The starting design is a 93-residue helical minibinder that lays its fourth helix across an acyl carrier protein from Streptomyces, with its first and third helices contributing on either side. All outcomes here are predictions drawn from computed structures of the complex, and nothing has been measured.

Target: MLPTEQALEPDDSLPRLGLDSMGTVGLLVELEETFAVTIPDEDLTAATFATPATLWTTLSGLVQAASN

Starting design: SKEFKKFIINKIEKLIEKKFKDFEGDDEESIVEQMNKVVDELTKENFSEEEKEFFKSEVKKFVKFFLKTFGFDKKLLLRYFKKFLILLTIFLN

In silico complex, binder last:
């Protein structure tokens, strides 16, 4: 699954909604460009990409670190 | 499992460096062929033939996506290829 106009809830399971490895790398590209961050290899985990909420937790931490 | 993930990440990094050190191709077919050599080494011990073929199919999709999105940029290609292989191991296991 790639990002779409579907309404997402914070606790929706992204894999259950169809997110696979190819969709995830596409999403990664969009997020890294949009937020001007680099997601570390160690954060590429099932937990990070489990839901929009867990993904945002990782992203927000990176965005805050980059803005200092 | 944390030790296994760290091992896999390091192995992926080393394999990519080794196989692409002297690589000069810039077209989809030559890139896929070289990436399949990385997949072959990565999957030779603990993966089924079905899993190996899945990885190769996904590599072809990734290369097509990357070249359409960014054109050819070897440094950027290999950075995202590494991340893609890490993600493949997550979704397979």
């Amino acid at each position: 699954m790639l990002p779409t106009e579907q309404a997402l809830e914070p606790d929706d399971s992204l894999p259950r909604l169809g997110l696979d490895s190819m969709g995830t790398v596409g999403l990664l590209v969009e997020l890294e460009e949009t937020f001007a961050v680099t997601i570390p290899d160690e954060d590429l985990t099932a937990a990070t990409f489990a839901t929009p909420a867990t993904l945002w937790t990782t992203l927000s931490g990176l965005v805050q670190a980059a803005s200092n | 499992s944390k030790e296994f993930k760290k091992f896999i990440i390091n192995k992926i990094e080393k394999l990519i460096e080794k196989k692409f050190k002297d690589f000069e191709g810039d077209d989809e077919e030559s890139i896929v062929e070289q990436m399949n050599k990385v997949v072959d080494e990565l999957t030779k011990e603990n993966f089924s033939e079905e899993e190996k073929e899945f990885f190769k199919s996904e590599v072809k999709k990734f290369v097509k996506f990357f070249l359409k999105t960014f054109g050819f940029d070897k440094k950027l290609l290999l950075r995202y290829f590494k991340k893609f292989l890490i993600l493949l191991t997550i979704f397979l296991n």

The binder's Phe84, Leu87 and Phe91 cover the target's surface around Ser21, Thr24 and Val25, while its Lys82 and Lys83 pair with target Asp41. Every mutation is in the binder, and each mutant is compared with the template, the best design so far.

Does Thr69 to Arg disrupt the binder's predicted association with the target? No, it promotes association. The threonine, on the third helix, has no lasting contact, whereas arginine forms salt bridges with target Glu30 and Glu33. Its length and positive charge probably let it use an acidic patch that threonine cannot. This mutant becomes the template.

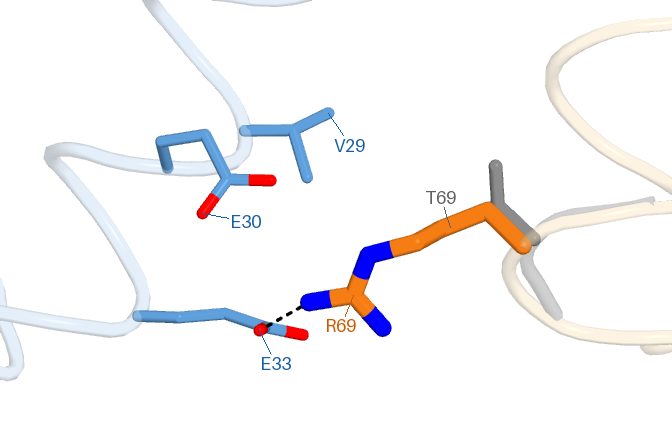
Thr69 to Arg beside target Val29, Glu30 and Glu33, with the old side chain gray, the new one orange and target residues blue. These views use one predicted model apiece and draw its polar contacts as dashes; the description keeps to bonds found in a majority of the models.

What is the verdict on Val32 to Ile, Arg69 to Thr, Leu88 to Ile and Phe91 to Leu: tighter, looser or the same predicted binding? Much looser. No reliable placement emerges, so new contacts cannot be read. Binder Val32 lies off the interface, but the other mutations remove the arginine's salt bridges and alter side chains resting on target Ser21. The blame cannot be divided.

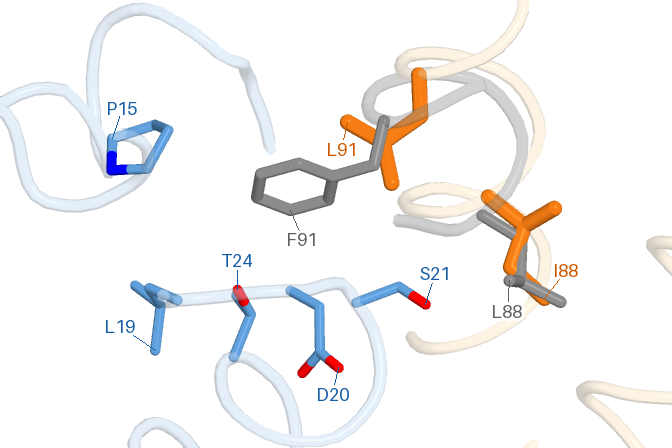
Phe91 to Leu and Leu88 to Ile near target Asp20, Ser21 and Thr24.

In the model, does Lys5 to Leu tighten or loosen the complex? It tightens it. On the first helix, a hydrogen bond to the backbone of target Leu44 gives way to packing against target Glu42, which the binder's Ile9 now touches too. Nonpolar contact with the glutamate's carbon stem may be worth more than an exposed hydrogen bond. Leu5 joins Arg69 in the template.

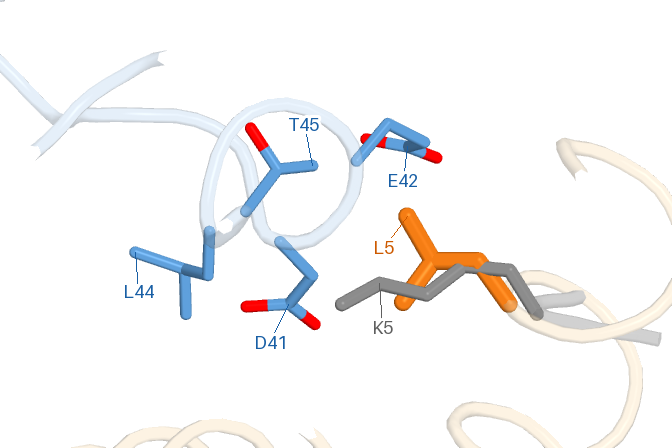
Lys5 to Leu beside target Asp41, Glu42 and Leu44.

Would you expect Glu58 to Val, Arg69 to Tyr, Phe70 to Tyr and Phe91 to Asn to destabilise the complex? Yes, it is likely to be greatly destabilised, and the model cannot position the binder with confidence. Tyrosine lacks the charge that pairs with target Glu30 and Glu33, and asparagine is a small, polar substitute for the ring on target Thr24 and Ala46. Either could matter, though neither is tested alone.

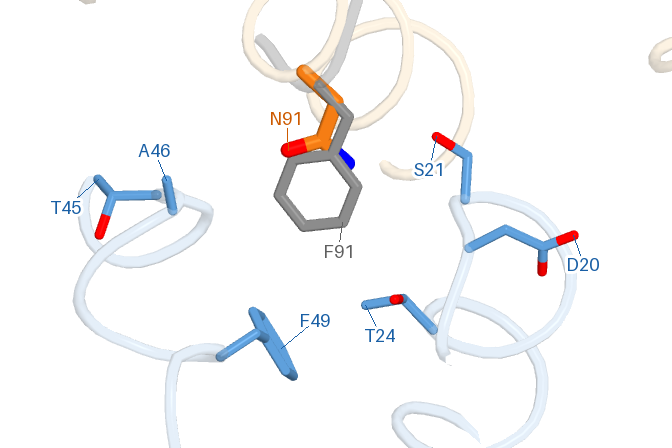
Phe91 to Asn near target Thr24, Ala46 and Phe49, with the mutant laid onto the earlier design's pose.

Is the mutant with Ile9 to Thr and Glu13 to Phe likely to gain or lose affinity? It is predicted to lose a great deal. Threonine keeps contact with target Asp41 but lets go of Glu42. Phenylalanine removes a negative charge near that aspartate, yet finds no partner. Thinner packing on the first helix may outweigh any relief from repulsion.

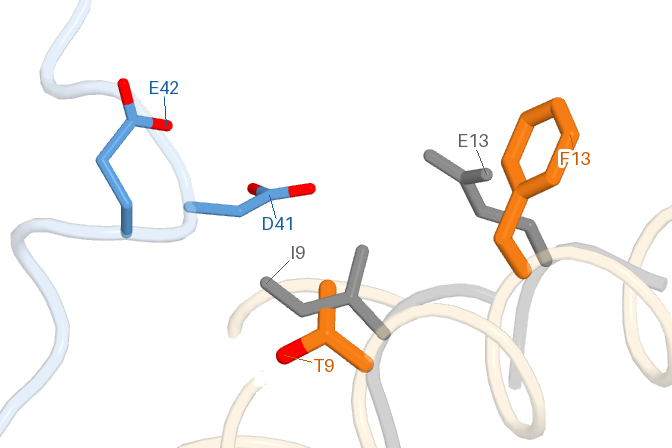
Ile9 to Thr and Glu13 to Phe near target Asp41 and Glu42.

Do Arg69 to Thr and Phe91 to Leu weaken or strengthen the modelled grip? They weaken it sharply. The salt bridges to target Glu30 and Glu33 disappear, and leucine reaches target Ala46 but not Thr24. Giving up the arginine plausibly costs something, given its earlier benefit, but the smaller side chain at 91 may contribute.

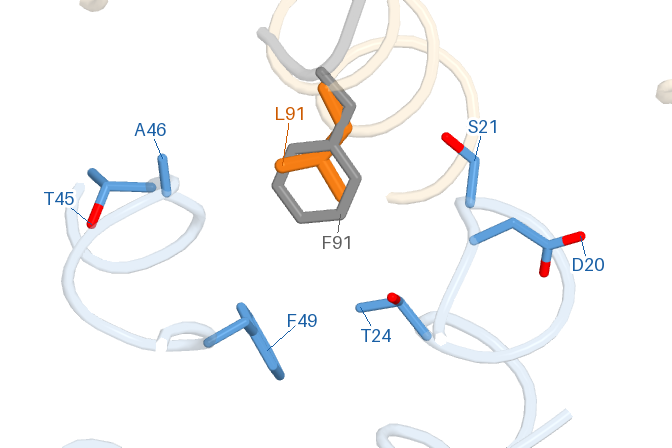
Phe91 to Leu near target Thr24 and Ala46.

Do Leu87 to Pro and Leu88 to Glu disrupt the predicted association? Yes, severely, leaving no dependable model of the complex. In the template, Leu87 sits against target Thr24, Val25 and Phe49, and Leu88 against Ser21. Proline probably distorts the fourth helix, while glutamate brings negative charge toward an acidic target.

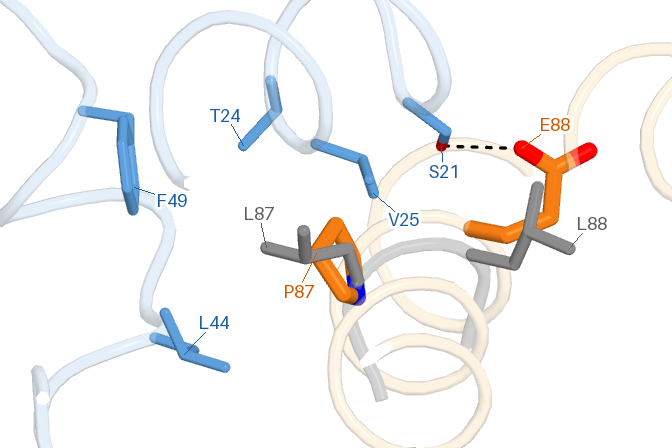
Leu87 to Pro and Leu88 to Glu near target Ser21, Thr24, Val25 and Phe49.

With Phe54 to Tyr, Glu58 to Gln, Lys61 to Glu and Arg79 to Lys, is predicted binding tighter, looser or the same? Tighter. Lys79 preserves the salt bridge to target Glu32, and position 54 stays off the interface. Gln58 and Glu61 only graze target Met22, on which Lys61 used to rest, and the binder's Phe62 now settles against it. These modest shifts single out no cause, and all four mutations enter the template.

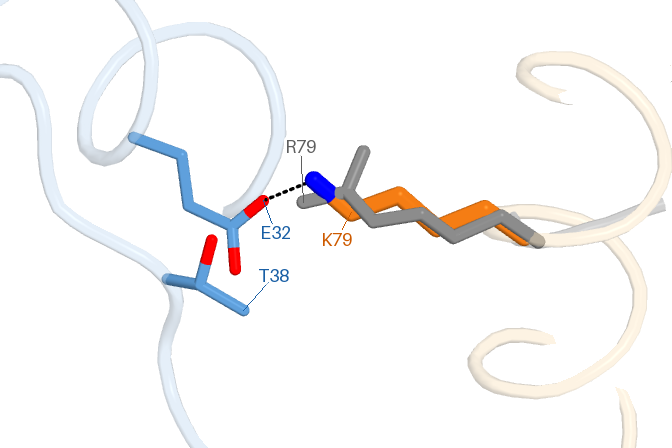
Arg79 to Lys beside target Glu32 and Thr38.

Does Leu88 to Ile tighten or loosen the computed complex? It loosens it. Isoleucine still touches target Ser21, but the binder's Leu87 loses its backbone hydrogen bond to that serine. Packing of binder Phe62 on target Met22 and of binder Tyr80 on target Glu32 also lapses. Branching close to the backbone may shift how the helix sits.

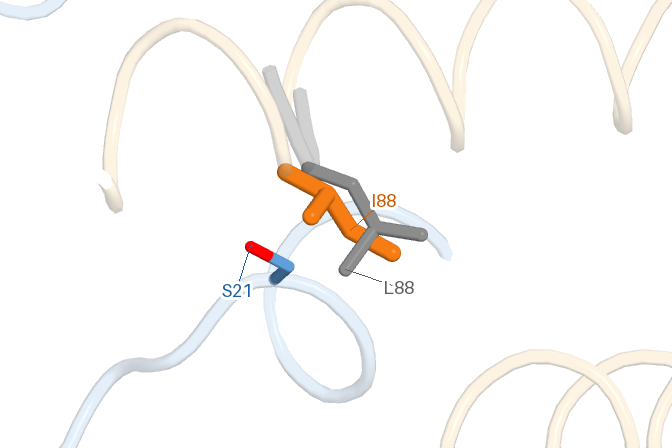
Leu88 to Ile beside target Ser21.

Would you expect Met35 to Ala and Lys56 to Tyr to destabilise the complex? No, its stability likely stays about the same. These positions, on the second and third helices, have no persistent contact with the target before or after. The template is kept.

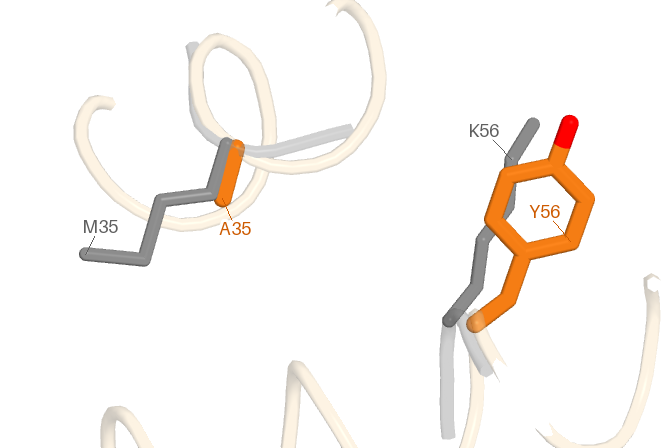
Met35 to Ala and Lys56 to Tyr, with no target residue close enough to draw.

Is affinity likely to rise or fall with Glu13 to His, Lys83 to Met, Ile90 to Tyr and Phe91 to Gln? It is predicted to fall steeply. Methionine keeps the lysine's packing on target Leu28 and Leu44, but loses its salt bridge to Asp41 and hydrogen bond to the Ile39 backbone. Gln91 trades the ring's packing for hydrogen bonding to target Ser21, Tyr90 hydrogen-bonds to the backbone of target Ala46, and His13 finds no partner. The new polar contacts apparently do not make up for the losses.

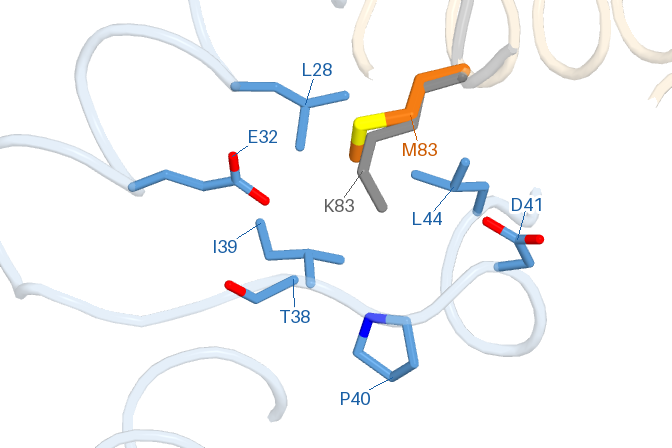
Lys83 to Met among target Leu28, Ile39, Asp41 and Leu44.

Does Phe84 to Leu weaken or strengthen the predicted grip? It weakens it. Leucine retains target Ser21 and Val25 but no longer reaches Met22. Nearby, the binder's Lys83, Leu87 and Phe91 each shed some packing. The broad ring seems both to cover this patch and to help seat its neighbours.

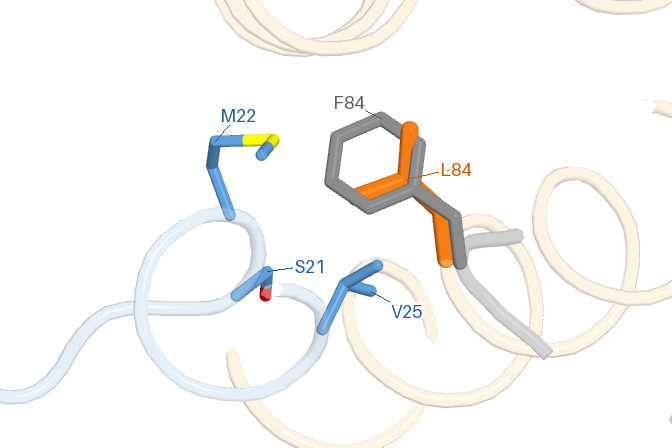
Phe84 to Leu beside target Ser21, Met22 and Val25.

Does Lys19 to Tyr disrupt association in the model? No, association is essentially unaffected. Neither side chain engages the target from this part of the first helix, and the template stands.

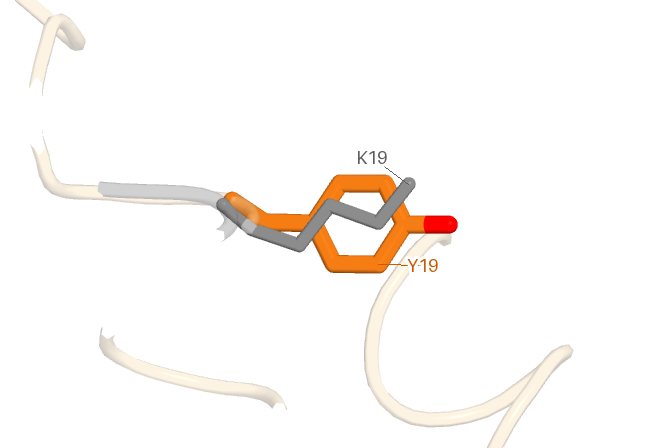
Lys19 to Tyr, with no target residue close enough to draw.

Does Lys6 to Asn give tighter, looser or the same predicted binding? About the same. Neither residue holds a contact with the target. The binder's Ile9 slips off target Glu42, which suggests that this contact alone is not decisive. The mutation is not adopted.

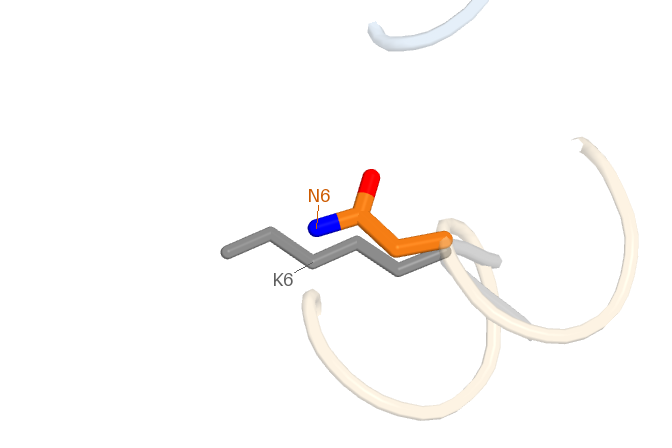
Lys6 to Asn, with no target residue close enough to draw.

Does changing the binder's Glu33 to Lys tighten or loosen the modelled complex? Neither, to any clear degree. Positive charge might suit an acidic target, but this second-helix position gives it no partner. The template is unchanged.

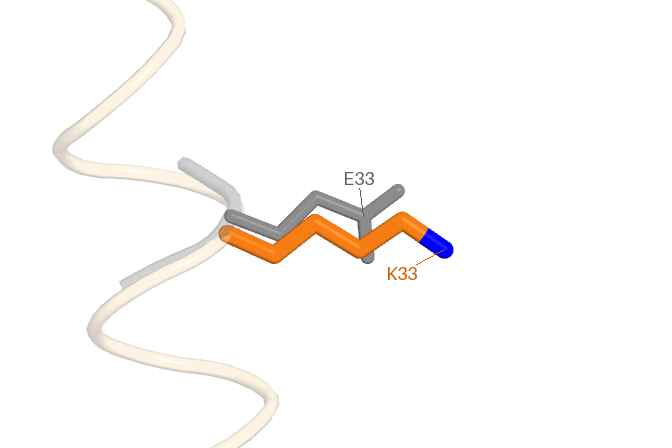
Binder Glu33 to Lys, with no target residue close enough to draw.

Would you expect Ile9 to Asn, Glu61 to Asp, Ile86 to Lys and Leu87 to Tyr to destabilise the complex? Yes, it is likely to be far less stable. Lys86 gains a salt bridge to target Asp41 but gives up Leu44. Tyr87 loses target Val25 and Phe49, Asn9 only brushes Asp41, and Asp61 rests on Met22. The binder's Arg69 also parts from target Glu33. New polar contacts seem a poor exchange for fitted hydrophobic packing.

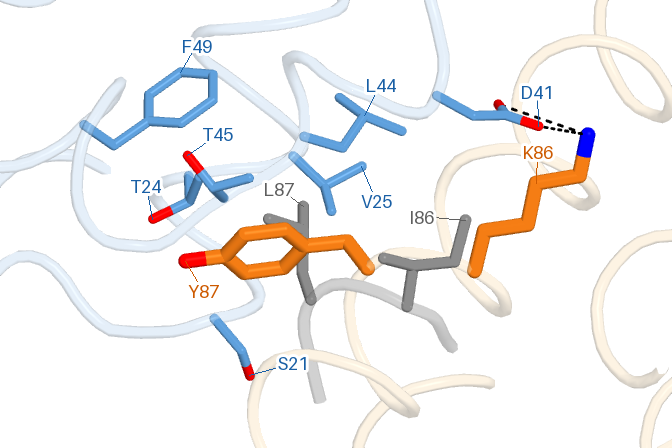
Leu87 to Tyr and Ile86 to Lys near target Val25, Asp41, Leu44 and Phe49.

Is the Phe7 to Ser mutant likely to gain or lose affinity? Neither, as predicted affinity roughly holds. This first-helix position makes no regular contact with the target in either form, and the template keeps its phenylalanine.

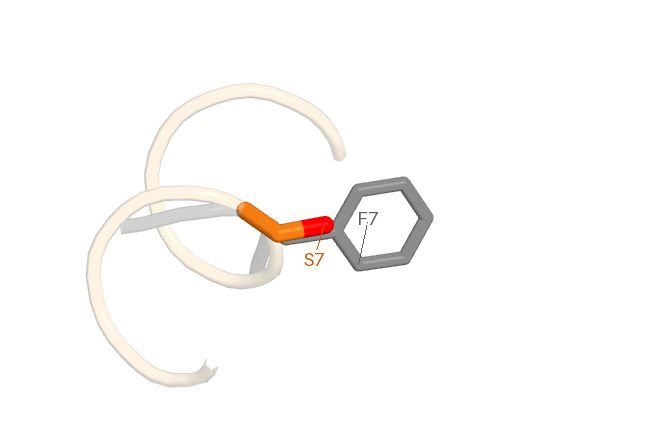
Phe7 to Ser, with no target residue close enough to draw.

Does Lys83 to Pro weaken or strengthen the computed grip? It weakens it greatly. Proline still touches target Leu28, but the Asp41 salt bridge, the hydrogen bond to the Ile39 backbone and the packing on Leu44 all vanish. It may also bend the helix, so the lost charge need not be the whole explanation.

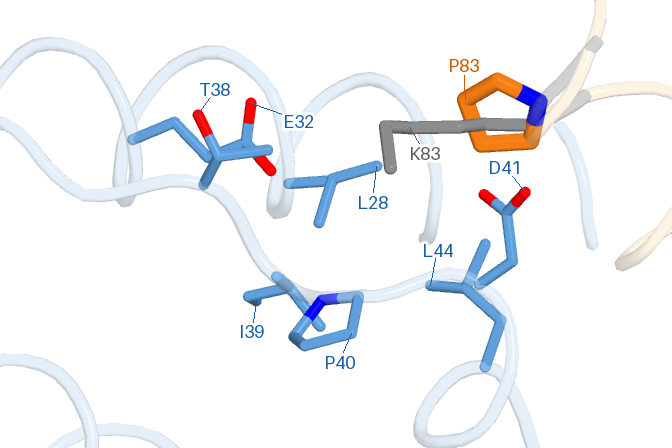
Lys83 to Pro among target Leu28, Ile39, Asp41 and Leu44.

Do Phe70 to Val and Thr89 to Val disrupt the predicted association? No, they promote it. Val70 only skims target Val29, where the ring used to rest, and position 89 stays out of contact. The binder's Arg69 now lies against target Val29, its Lys79 hydrogen-bonds to target Thr38, and its Tyr80 reaches target Val25, although its Phe65 and Phe91 lose some packing. Less bulk may let neighbours settle, but neither mutation is tested alone. Both are kept.

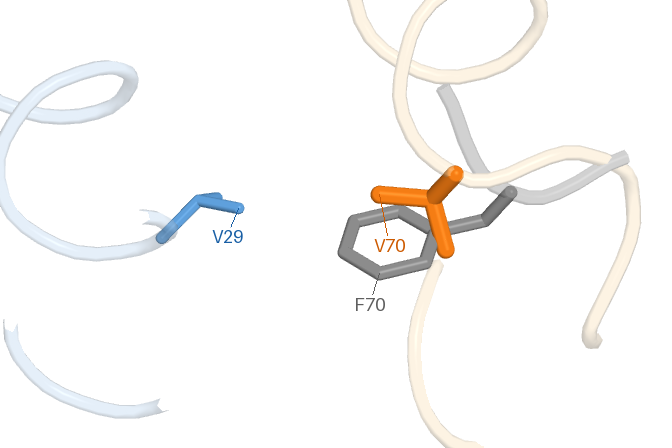
Phe70 to Val beside target Val29.

This mutant is the best overall, and is predicted to bind far better than the starting design, with a confidently modelled interface.

Final design: SKEFLKFIINKIEKLIEKKFKDFEGDDEESIVEQMNKVVDELTKENFSEEEKEYFKSQVKEFVKFFLKRVGFDKKLLLKYFKKFLILLVIFLN

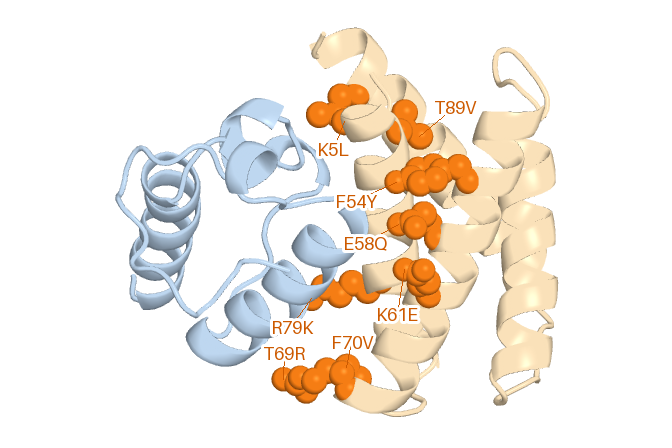
The whole final complex, with the target pale blue, the binder pale orange and side chains that differ from the start as orange spheres.

The predictions favor a hydrophobic fourth helix against the target's surface from Ser21 to Val25, Leu44 and Phe49. They prefer Phe84 to leucine and Leu88 to isoleucine, and support keeping Ile86, Leu87 and Phe91, although those are only changed in combination. The binder's Phe62 and Phe65 cover target Met22, its Tyr80 spans target Val25 to Glu32, and its Leu5 and Ile9 offer nonpolar surface to target Glu42.

Around this packing, the models favor long, positive side chains that reach specific target carboxylates: Arg69 for Glu30 and Glu33, Lys79 for Glu32, and Lys82 and Lys83 for Asp41. They argue against proline in the fourth helix and against trading fitted hydrophobic side chains for polar ones, even when new hydrogen bonds or salt bridges appear. Mutations confined to positions away from the interface make little predicted difference.